Interviewer: What is the target, and where is the site?

Designer: It is glycolate oxidase subunit GlcE from Alphaproteobacteria, possibly just one domain. The site is mostly helical, with small hydrophobic side chains and a few charged ones.

Interviewer: The target sequence is: MKHAGPAALDALAPLLEAIRARPGLTERKPGVFYRKHQAWLHFHEDPAGLFADLKVEGDWKRFDVTDAAGGVALVACLDAEIGA

The starting antibody Fv, numbered sequentially along each chain, is: VH: QVQLVESGGGLVKPGGSLRLSCAASGFTFSDSHMTWIRQAPGQGLEWVSYISRGSTAIYYADSVKGRFTISRDNAKNSLFLQMNSLRVEDTAVYYCARNGSGSDFPVWGQGTTVTVSS VL: DIQMTQSPSSLSASVGDRVTITCRASQSILDFLNWYQQKPGKAPKLLIYAASKLQSGVPSRFSGSGSGTDFTLTISSLQPEDFATYYCQQSVFQPPYTFGQGTRLEIK

Backbone model:
Amino acid sequence: MKHAGPAALDALAPLLEAIRARPGLTERKPGVFYRKHQAWLHFHEDPAGLFADLKVEGDWKRFDVTDAAGGVALVACLDAEIGA
Amino acid sequence: QVQLVESGGGLVKPGGSLRLSCAASGFTFSDSHMTWIRQAPGQGLEWVSYISRGSTAIYYADSVKGRFTISRDNAKNSLFLQMNSLRVEDTAVYYCARNGSGSDFPVWGQGTTVTVSS
Amino acid sequence: DIQMTQSPSSLSASVGDRVTITCRASQSILDFLNWYQQKPGKAPKLLIYAASKLQSGVPSRFSGSGSGTDFTLTISSLQPEDFATYYCQQSVFQPPYTFGQGTRLEIK
Repeated sequence: MKHAGPAALDALAPLLEAIRARPGLTERKPGVFYRKHQAWLHFHEDPAGLFADLKVEGDWKRFDVTDAAGGVALVACLDAEIGA
Repeated sequence: QVQLVESGGGLVKPGGSLRLSCAASGFTFSDSHMTWIRQAPGQGLEWVSYISRGSTAIYYADSVKGRFTISRDNAKNSLFLQMNSLRVEDTAVYYCARNGSGSDFPVWGQGTTVTVSS
Repeated sequence: DIQMTQSPSSLSASVGDRVTITCRASQSILDFLNWYQQKPGKAPKLLIYAASKLQSGVPSRFSGSGSGTDFTLTISSLQPEDFATYYCQQSVFQPPYTFGQGTRLEIK
């Protein structure tokens, strides 16, 4: 599993644009987001699909974002973390 | 001024083809995801097709799948819709739209009219 | 596909009235719900995005609320220029980005 490249990130375009619209995030590299100066969300590609890793209470939680259901789950969790 | 201008509409017989163009200006086209939306006479809005900035994510409404092809030329600030095997039910005003964050549509063209009639 | 159902299909109202239009999604779309106004012969105009955020240049008498499946567009005091057709549209991540069937607002 490797960091998502340009084509994989472009395939996630709808999800990434929604995430870029959320407050308090800095995208230091394409598909790599920091919050409060710490690595917080990044994306990976794999033959099995596309994945997002989100920092939740000090640990990385992985979401399968190959389809819309996984994207909804990711954004719901992300919004709960920002609101907290 | 941010602007989208559609062209290429017209009258065509069923089974025919048309190619729609959308010329973009006033923003960085290559950073934008783009959408075609249509509206049949007296009817509501229907989403038709989407293309990501890099052309890797491409989607079609079931009603046009296999007949329509969306494409873009970022060097020419242009979006296209190739429409083949046209049917009477494809008669509509076709709008080009720029996707906002979250895929709302803050910018629309004026539309181009396609009429499919015997 | 996510179905978007607007209610009512049409309504008549007077200048100064408070008007409410609803939109229901067939499954949760979080806050990815947008509202548009369309006048005859014109392209649609974005009013509200992300369920409740007012687009730049849109009068503050327009407001949106809701999350999940049930959403509302409110016009607090109807003006003559507000007589139009209104559409909701869901944009939860993966296309298709479906529209409601529209609500026609007419002068009484």

What kind of evidence do we have?

Designer: All structures and changes in binding come from computation, not experiment. Each mutant is compared with the baseline, the best design so far.

Interviewer: What about threonine in place of VH Gly102, which grazes the target's Glu17 and Ala18?

Designer: Predicted binding is about the same. Threonine only brushes the target's Ala21, so the baseline stays.

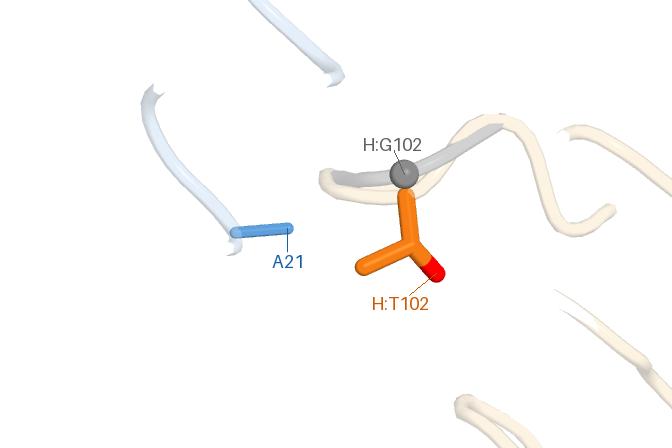
Threonine in place of VH Gly102 near target Ala21, with old side chains gray, new ones orange and target residues blue. Dashes in these pictures mark polar contacts in a single prediction; the description keeps to bonds found in a majority of the models.

Interviewer: And glycine in place of VH His33, which rests against the target's Ala13 and Glu17?

Designer: That is predicted to bind worse. Glycine makes no lasting contact, the pose shifts, and VH Tyr50 leaves the target's Pro14. The ring probably helps seat the antibody.

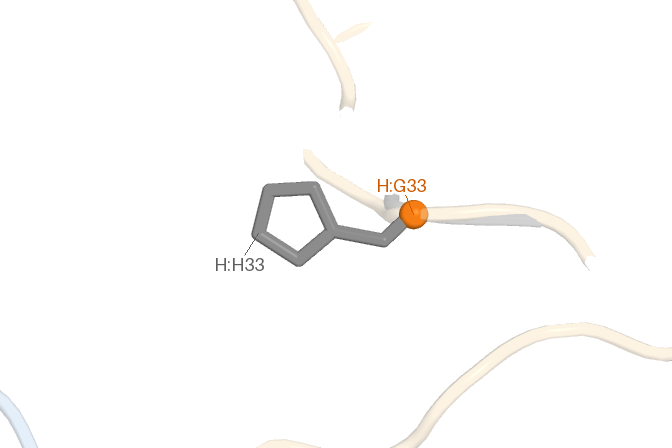
Glycine in place of VH His33, with no target residue close enough to draw.

Interviewer: Take arginine in place of VH Ser55, proline in place of VH Thr56 and tryptophan in place of VL Phe32. The first two originals hydrogen-bond to the target's Asp10, while Phe32 meets its Ala18, Arg22 and Val75.

Designer: This mutant is predicted to bind far worse, with no reliable placement. Proline lacks threonine's hydroxyl and backbone NH, which may matter, but the three replacements cannot be separated.

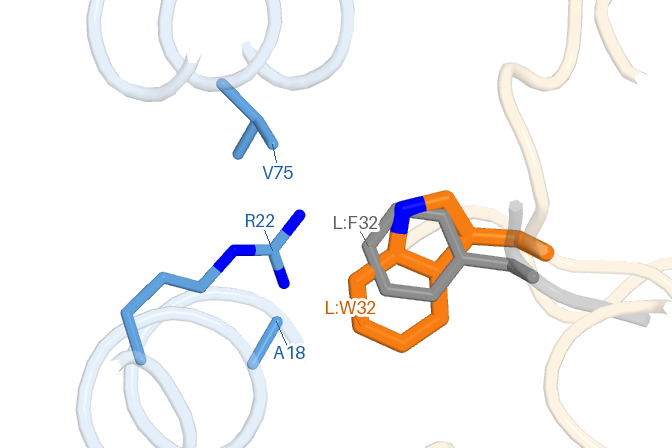
Tryptophan in place of VL Phe32, with target Ala18, Arg22 and Val75.

Interviewer: How about alanine in place of VH Ser52, glutamate in place of VL Leu30 and tyrosine in place of VL Phe93? On the target, Ser52 hydrogen-bonds to Asp10, Leu30 skims Val75, and Phe93 nestles among Leu15, Gly71, Val72 and Val75.

Designer: Predicted binding is far worse, and the pose is uncertain. Removing a hydrogen bond or bringing polar groups to a hydrophobic patch could each contribute.

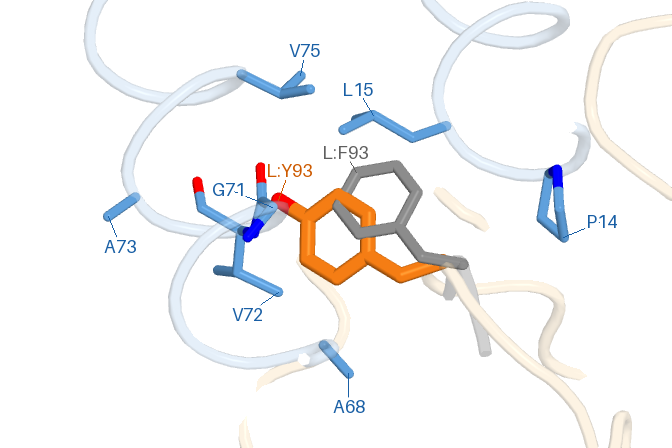
Tyrosine in place of VL Phe93, overlaid on the earlier pose near target Leu15, Gly71, Val72 and Val75.

Interviewer: What of serine in place of VH Gly54, whose backbone hydrogen-bonds to the target's Asp10?

Designer: It is predicted to bind better and becomes the baseline. Serine's side chain now bonds to Asp10, plausibly because a hydroxyl suits a carboxylate. The pose also shifts, trading some contacts for others, including a hydrogen bond from VL Gln94 to the target's Val65 backbone.

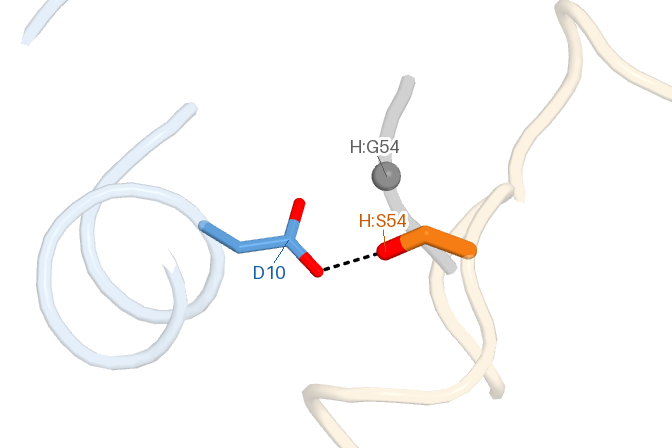
Serine in place of VH Gly54, with target Asp10.

Interviewer: And phenylalanine in place of VH Arg53, which has no consistent target contact?

Designer: The mutant is predicted to bind far worse. No dependable pose emerges, and the contacts do not explain why.

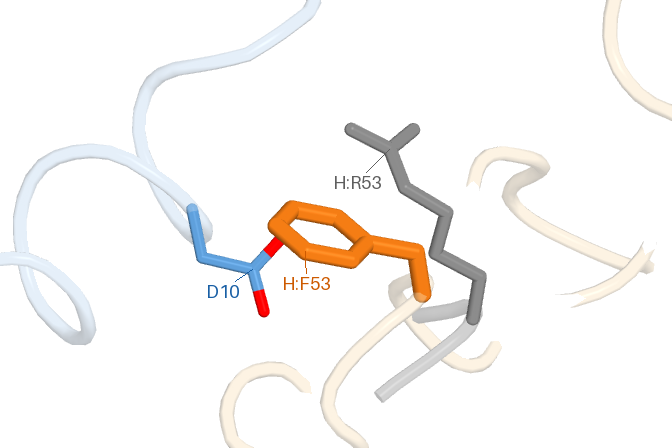
Phenylalanine in place of VH Arg53, with target Asp10.

Interviewer: Consider methionine in place of VL Phe93, now lying against the target's Leu15, Ala18, Ala68, Gly71, Val72 and Val75.

Designer: Binding is predicted to be worse. Methionine loses both alanines, and VH Ser54 loses its bond to the target's Asp10. A flexible chain probably fills this patch less well than a flat ring.

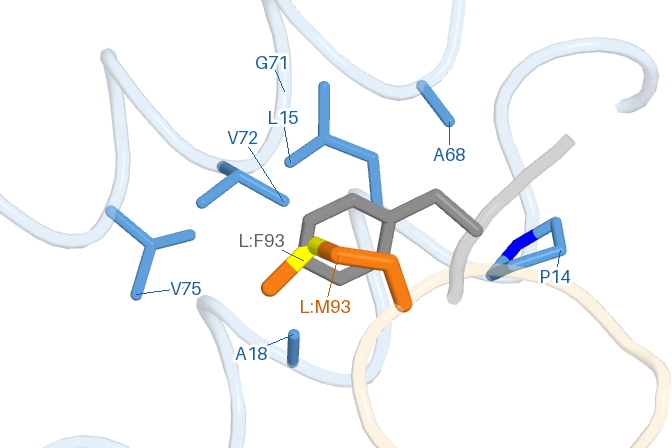
Methionine in place of VL Phe93, with target Leu15, Ala18, Ala68, Gly71, Val72 and Val75.

Interviewer: What about tyrosine in place of VL Phe32, which now only grazes the target's Ala18?

Designer: This one is predicted to bind better, making it the baseline. Tyrosine grazes Ala18 too, so the contacts leave the gain unexplained.

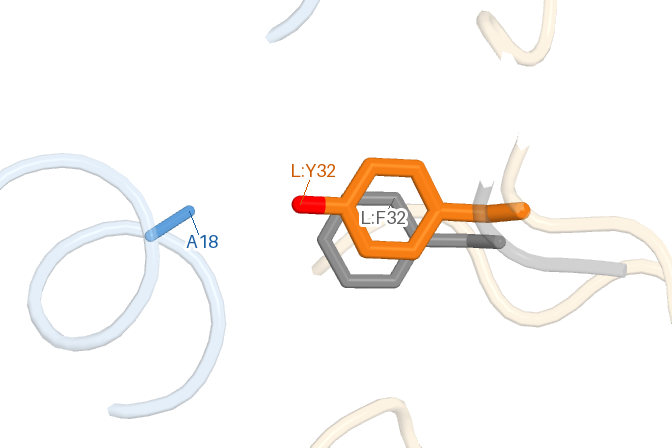
Tyrosine in place of VL Phe32, with target Ala18.

Interviewer: On this baseline, how does phenylalanine in place of VH Arg53 fare? The arginine brushes the target's Glu17.

Designer: It is predicted to bind worse. The ring merely skims the target's Asp10. Losing a positive charge near two acidic residues may be the cost.

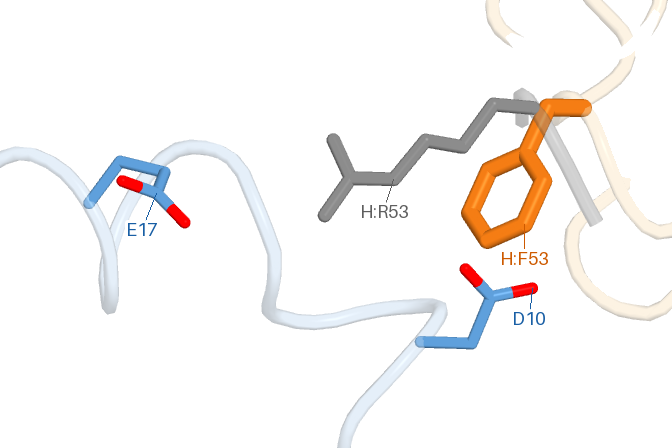
Phenylalanine in place of VH Arg53, with target Asp10 and Glu17.

Interviewer: And valine in place of VH Ser101, also at the fringe of the target's Glu17?

Designer: Predicted binding hardly changes, and the baseline stands. Valine's contact is equally faint.

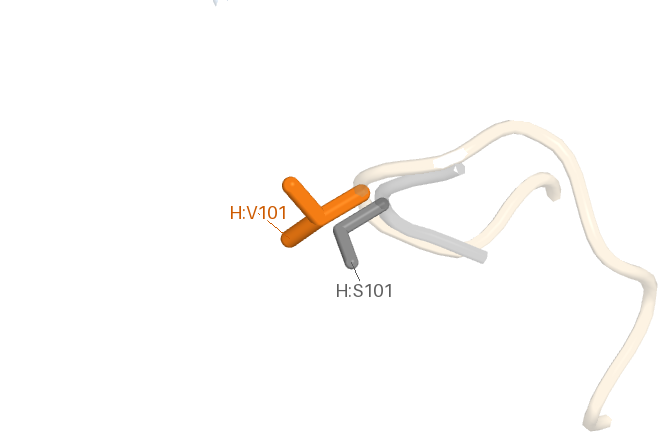
Valine in place of VH Ser101, with no target residue close enough to draw.

Interviewer: Take alanine in place of VH Ser52, phenylalanine in place of VH Thr56 and tryptophan in place of VL Phe93. Both VH originals hydrogen-bond to the target's Asp10, and Phe93 fills the hydrophobic patch.

Designer: Together they are predicted to bind far worse, without a trustworthy pose. Two hydroxyls disappear and tryptophan may crowd the patch, though no single cause is isolated.

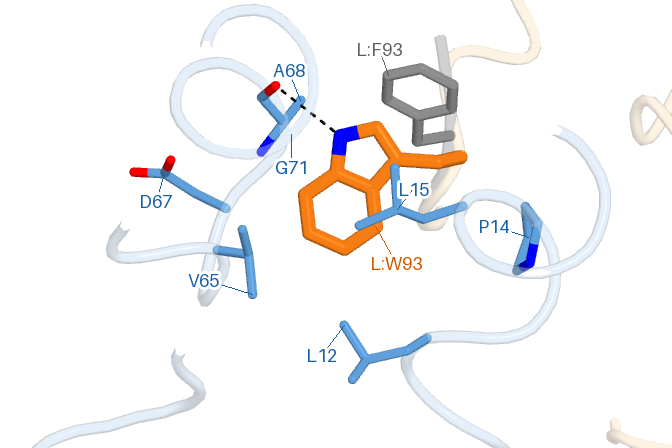
Tryptophan in place of VL Phe93, with target Pro14, Leu15, Ala68 and Gly71.

Interviewer: What of asparagine in place of VL Ser28, just within reach of the target's Val72?

Designer: It is predicted to bind about as well. Asparagine sits more firmly against Val72, but a polar amide probably gains little there. The baseline stays.

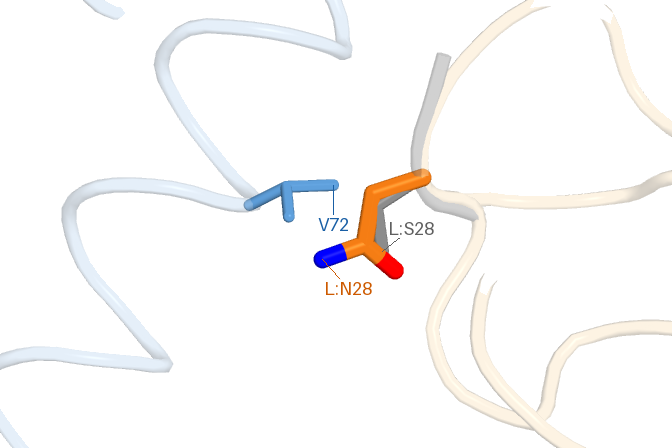
Asparagine in place of VL Ser28, with target Val72.

Interviewer: And arginine in place of VH Ser52, a hydrogen-bond partner of the target's Asp10?

Designer: Far worse binding is predicted, even though arginine forms a salt bridge with Asp10. VL Leu30 comes off the target's Val75, suggesting that the long side chain disturbs the wider fit.

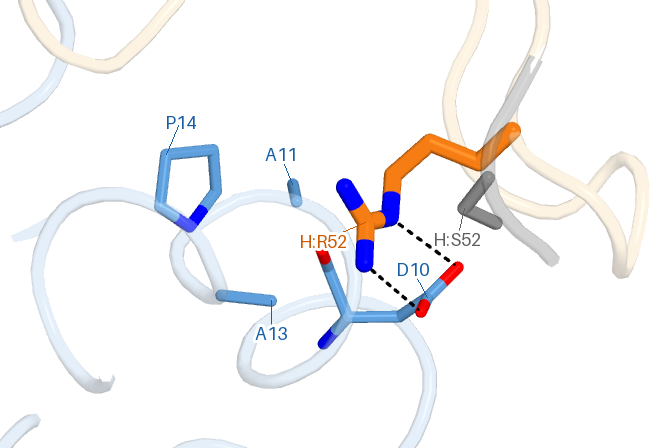
Arginine in place of VH Ser52, with target Asp10, Ala11, Ala13 and Pro14.

Interviewer: Consider tryptophan in place of VH His33, with leucine in place of both VL Ser91 and VL Gln94. His33 now skims the target's Ala13 and Glu17, Ser91 has no stable contact, and Gln94 bonds to the target's Val65 backbone.

Designer: The combination is predicted to bind better and becomes the baseline. Trp33 covers the target's Ala13, Pro14 and Glu17, Leu94 leans on its Asp67, and Leu91 makes no lasting contact. VH Arg53 gains a backbone bond to Asp10, while VH Ser54 and Ala57 lose bonds there. Broader packing may help, but the credit cannot be divided.

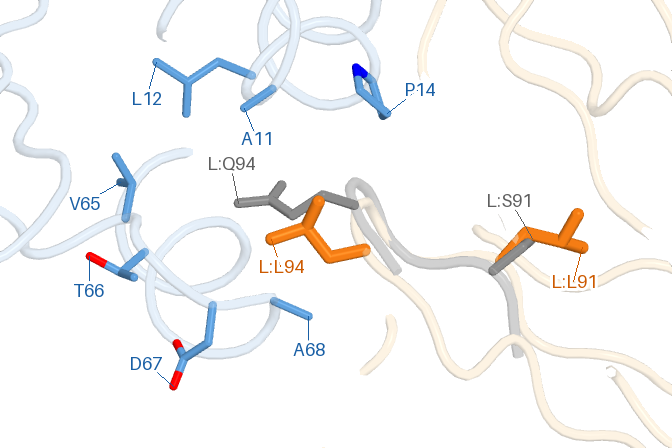
Leucine in place of VL Gln94 and VL Ser91, with target Val65, Thr66, Asp67 and Ala68.

Interviewer: How does phenylalanine in place of VH Arg53 do here? Arginine now bonds through its backbone to the target's Asp10, lies against Ala13 and forms a salt bridge with Glu17, near the like-charged Arg20.

Designer: It is predicted to bind worse. Phenylalanine keeps the Asp10 and Ala13 contacts but loses Glu17. The salt bridge probably matters here, though it cannot explain why arginine was favored before it formed.

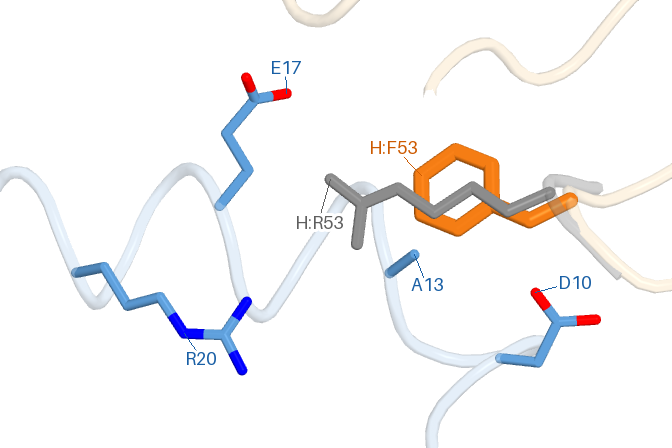
Phenylalanine in place of VH Arg53, with target Asp10, Ala13, Glu17 and Arg20.

Interviewer: What about lysine in place of that VH Arg53, proline in place of VH Asp104 and alanine in place of VL Leu30? Asp104 has no regular target contact, while Leu30 rests on the target's Val72 and Val75.

Designer: This mutant is predicted to bind far worse. Lysine retains only the backbone bond to Asp10, alanine just grazes Val72, and proline stays off the target. Either loss, or an altered loop shape, could be responsible.

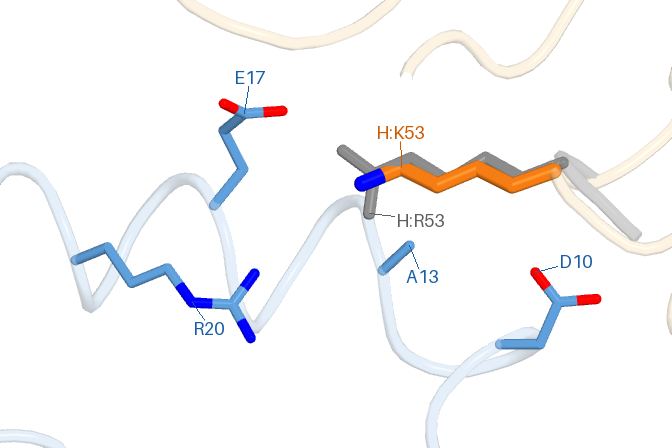
Lysine in place of VH Arg53, with target Asp10, Ala13, Glu17 and Arg20.

Interviewer: And phenylalanine in place of VL Val92, which brushes the target's Ala68 and Val72?

Designer: Predicted binding is far worse, with no convincing pose. There may be too little room for a ring.

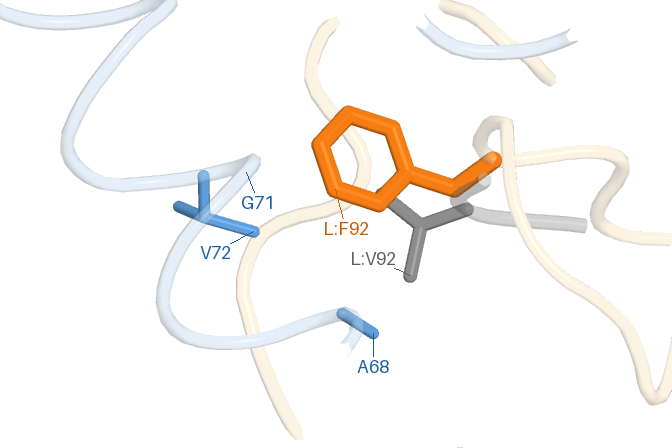
Phenylalanine in place of VL Val92, with target Ala68, Gly71 and Val72.

Interviewer: What of tyrosine in place of VL Leu30, seated on the target's Val72 and Val75?

Designer: It is predicted to bind far worse. Tyrosine only skims those valines and the target's Arg22, Ala76 and Asp79, while VH Ser52 and Thr56 loosen around Asp10. Its bulk may push the antibody out of position.

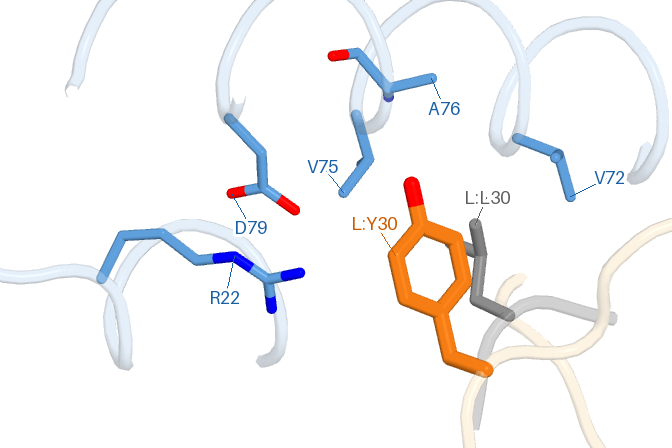
Tyrosine in place of VL Leu30, with target Arg22, Val72, Val75, Ala76 and Asp79.

Interviewer: Which design is best overall?

Designer: The one carrying VH Trp33 and Ser54 with VL Tyr32, Leu91 and Leu94. It is predicted to bind far better than the start, with a confidently modelled interface.

Its sequence is: VH: QVQLVESGGGLVKPGGSLRLSCAASGFTFSDSWMTWIRQAPGQGLEWVSYISRSSTAIYYADSVKGRFTISRDNAKNSLFLQMNSLRVEDTAVYYCARNGSGSDFPVWGQGTTVTVSS VL: DIQMTQSPSSLSASVGDRVTITCRASQSILDYLNWYQQKPGKAPKLLIYAASKLQSGVPSRFSGSGSGTDFTLTISSLQPEDFATYYCQQLVFLPPYTFGQGTRLEIK

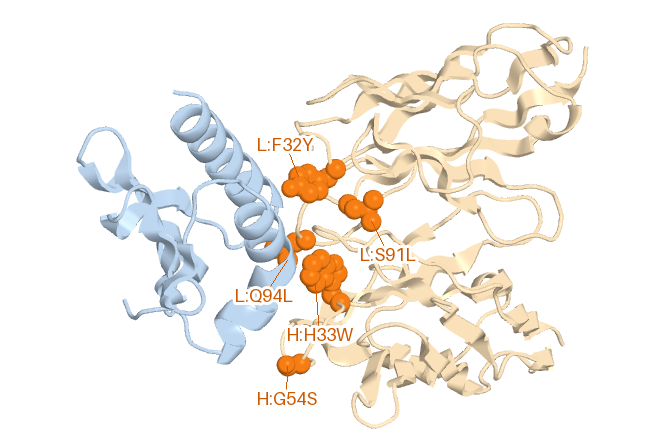
The final complex, with the target pale blue, the binder pale orange and changed side chains as orange spheres.

Interviewer: So what does this target want?

Designer: The predictions favor small hydroxyl side chains at VH 52, 54 and 56 around the target's Asp10, arginine at VH 53 toward Glu17, and a ring at VH 33 over Ala13 and Pro14. On the hydrophobic patch around Val72 and Val75, they favor VL Phe93 and Leu30, with Tyr32 preferred nearby for unclear reasons. They disfavor stripping the VH 33 side chain, putting phenylalanine at VH 53 or methionine at VL 93, and adding bulk at VH 52, VL 30 or VL 92, even when it brings a salt bridge.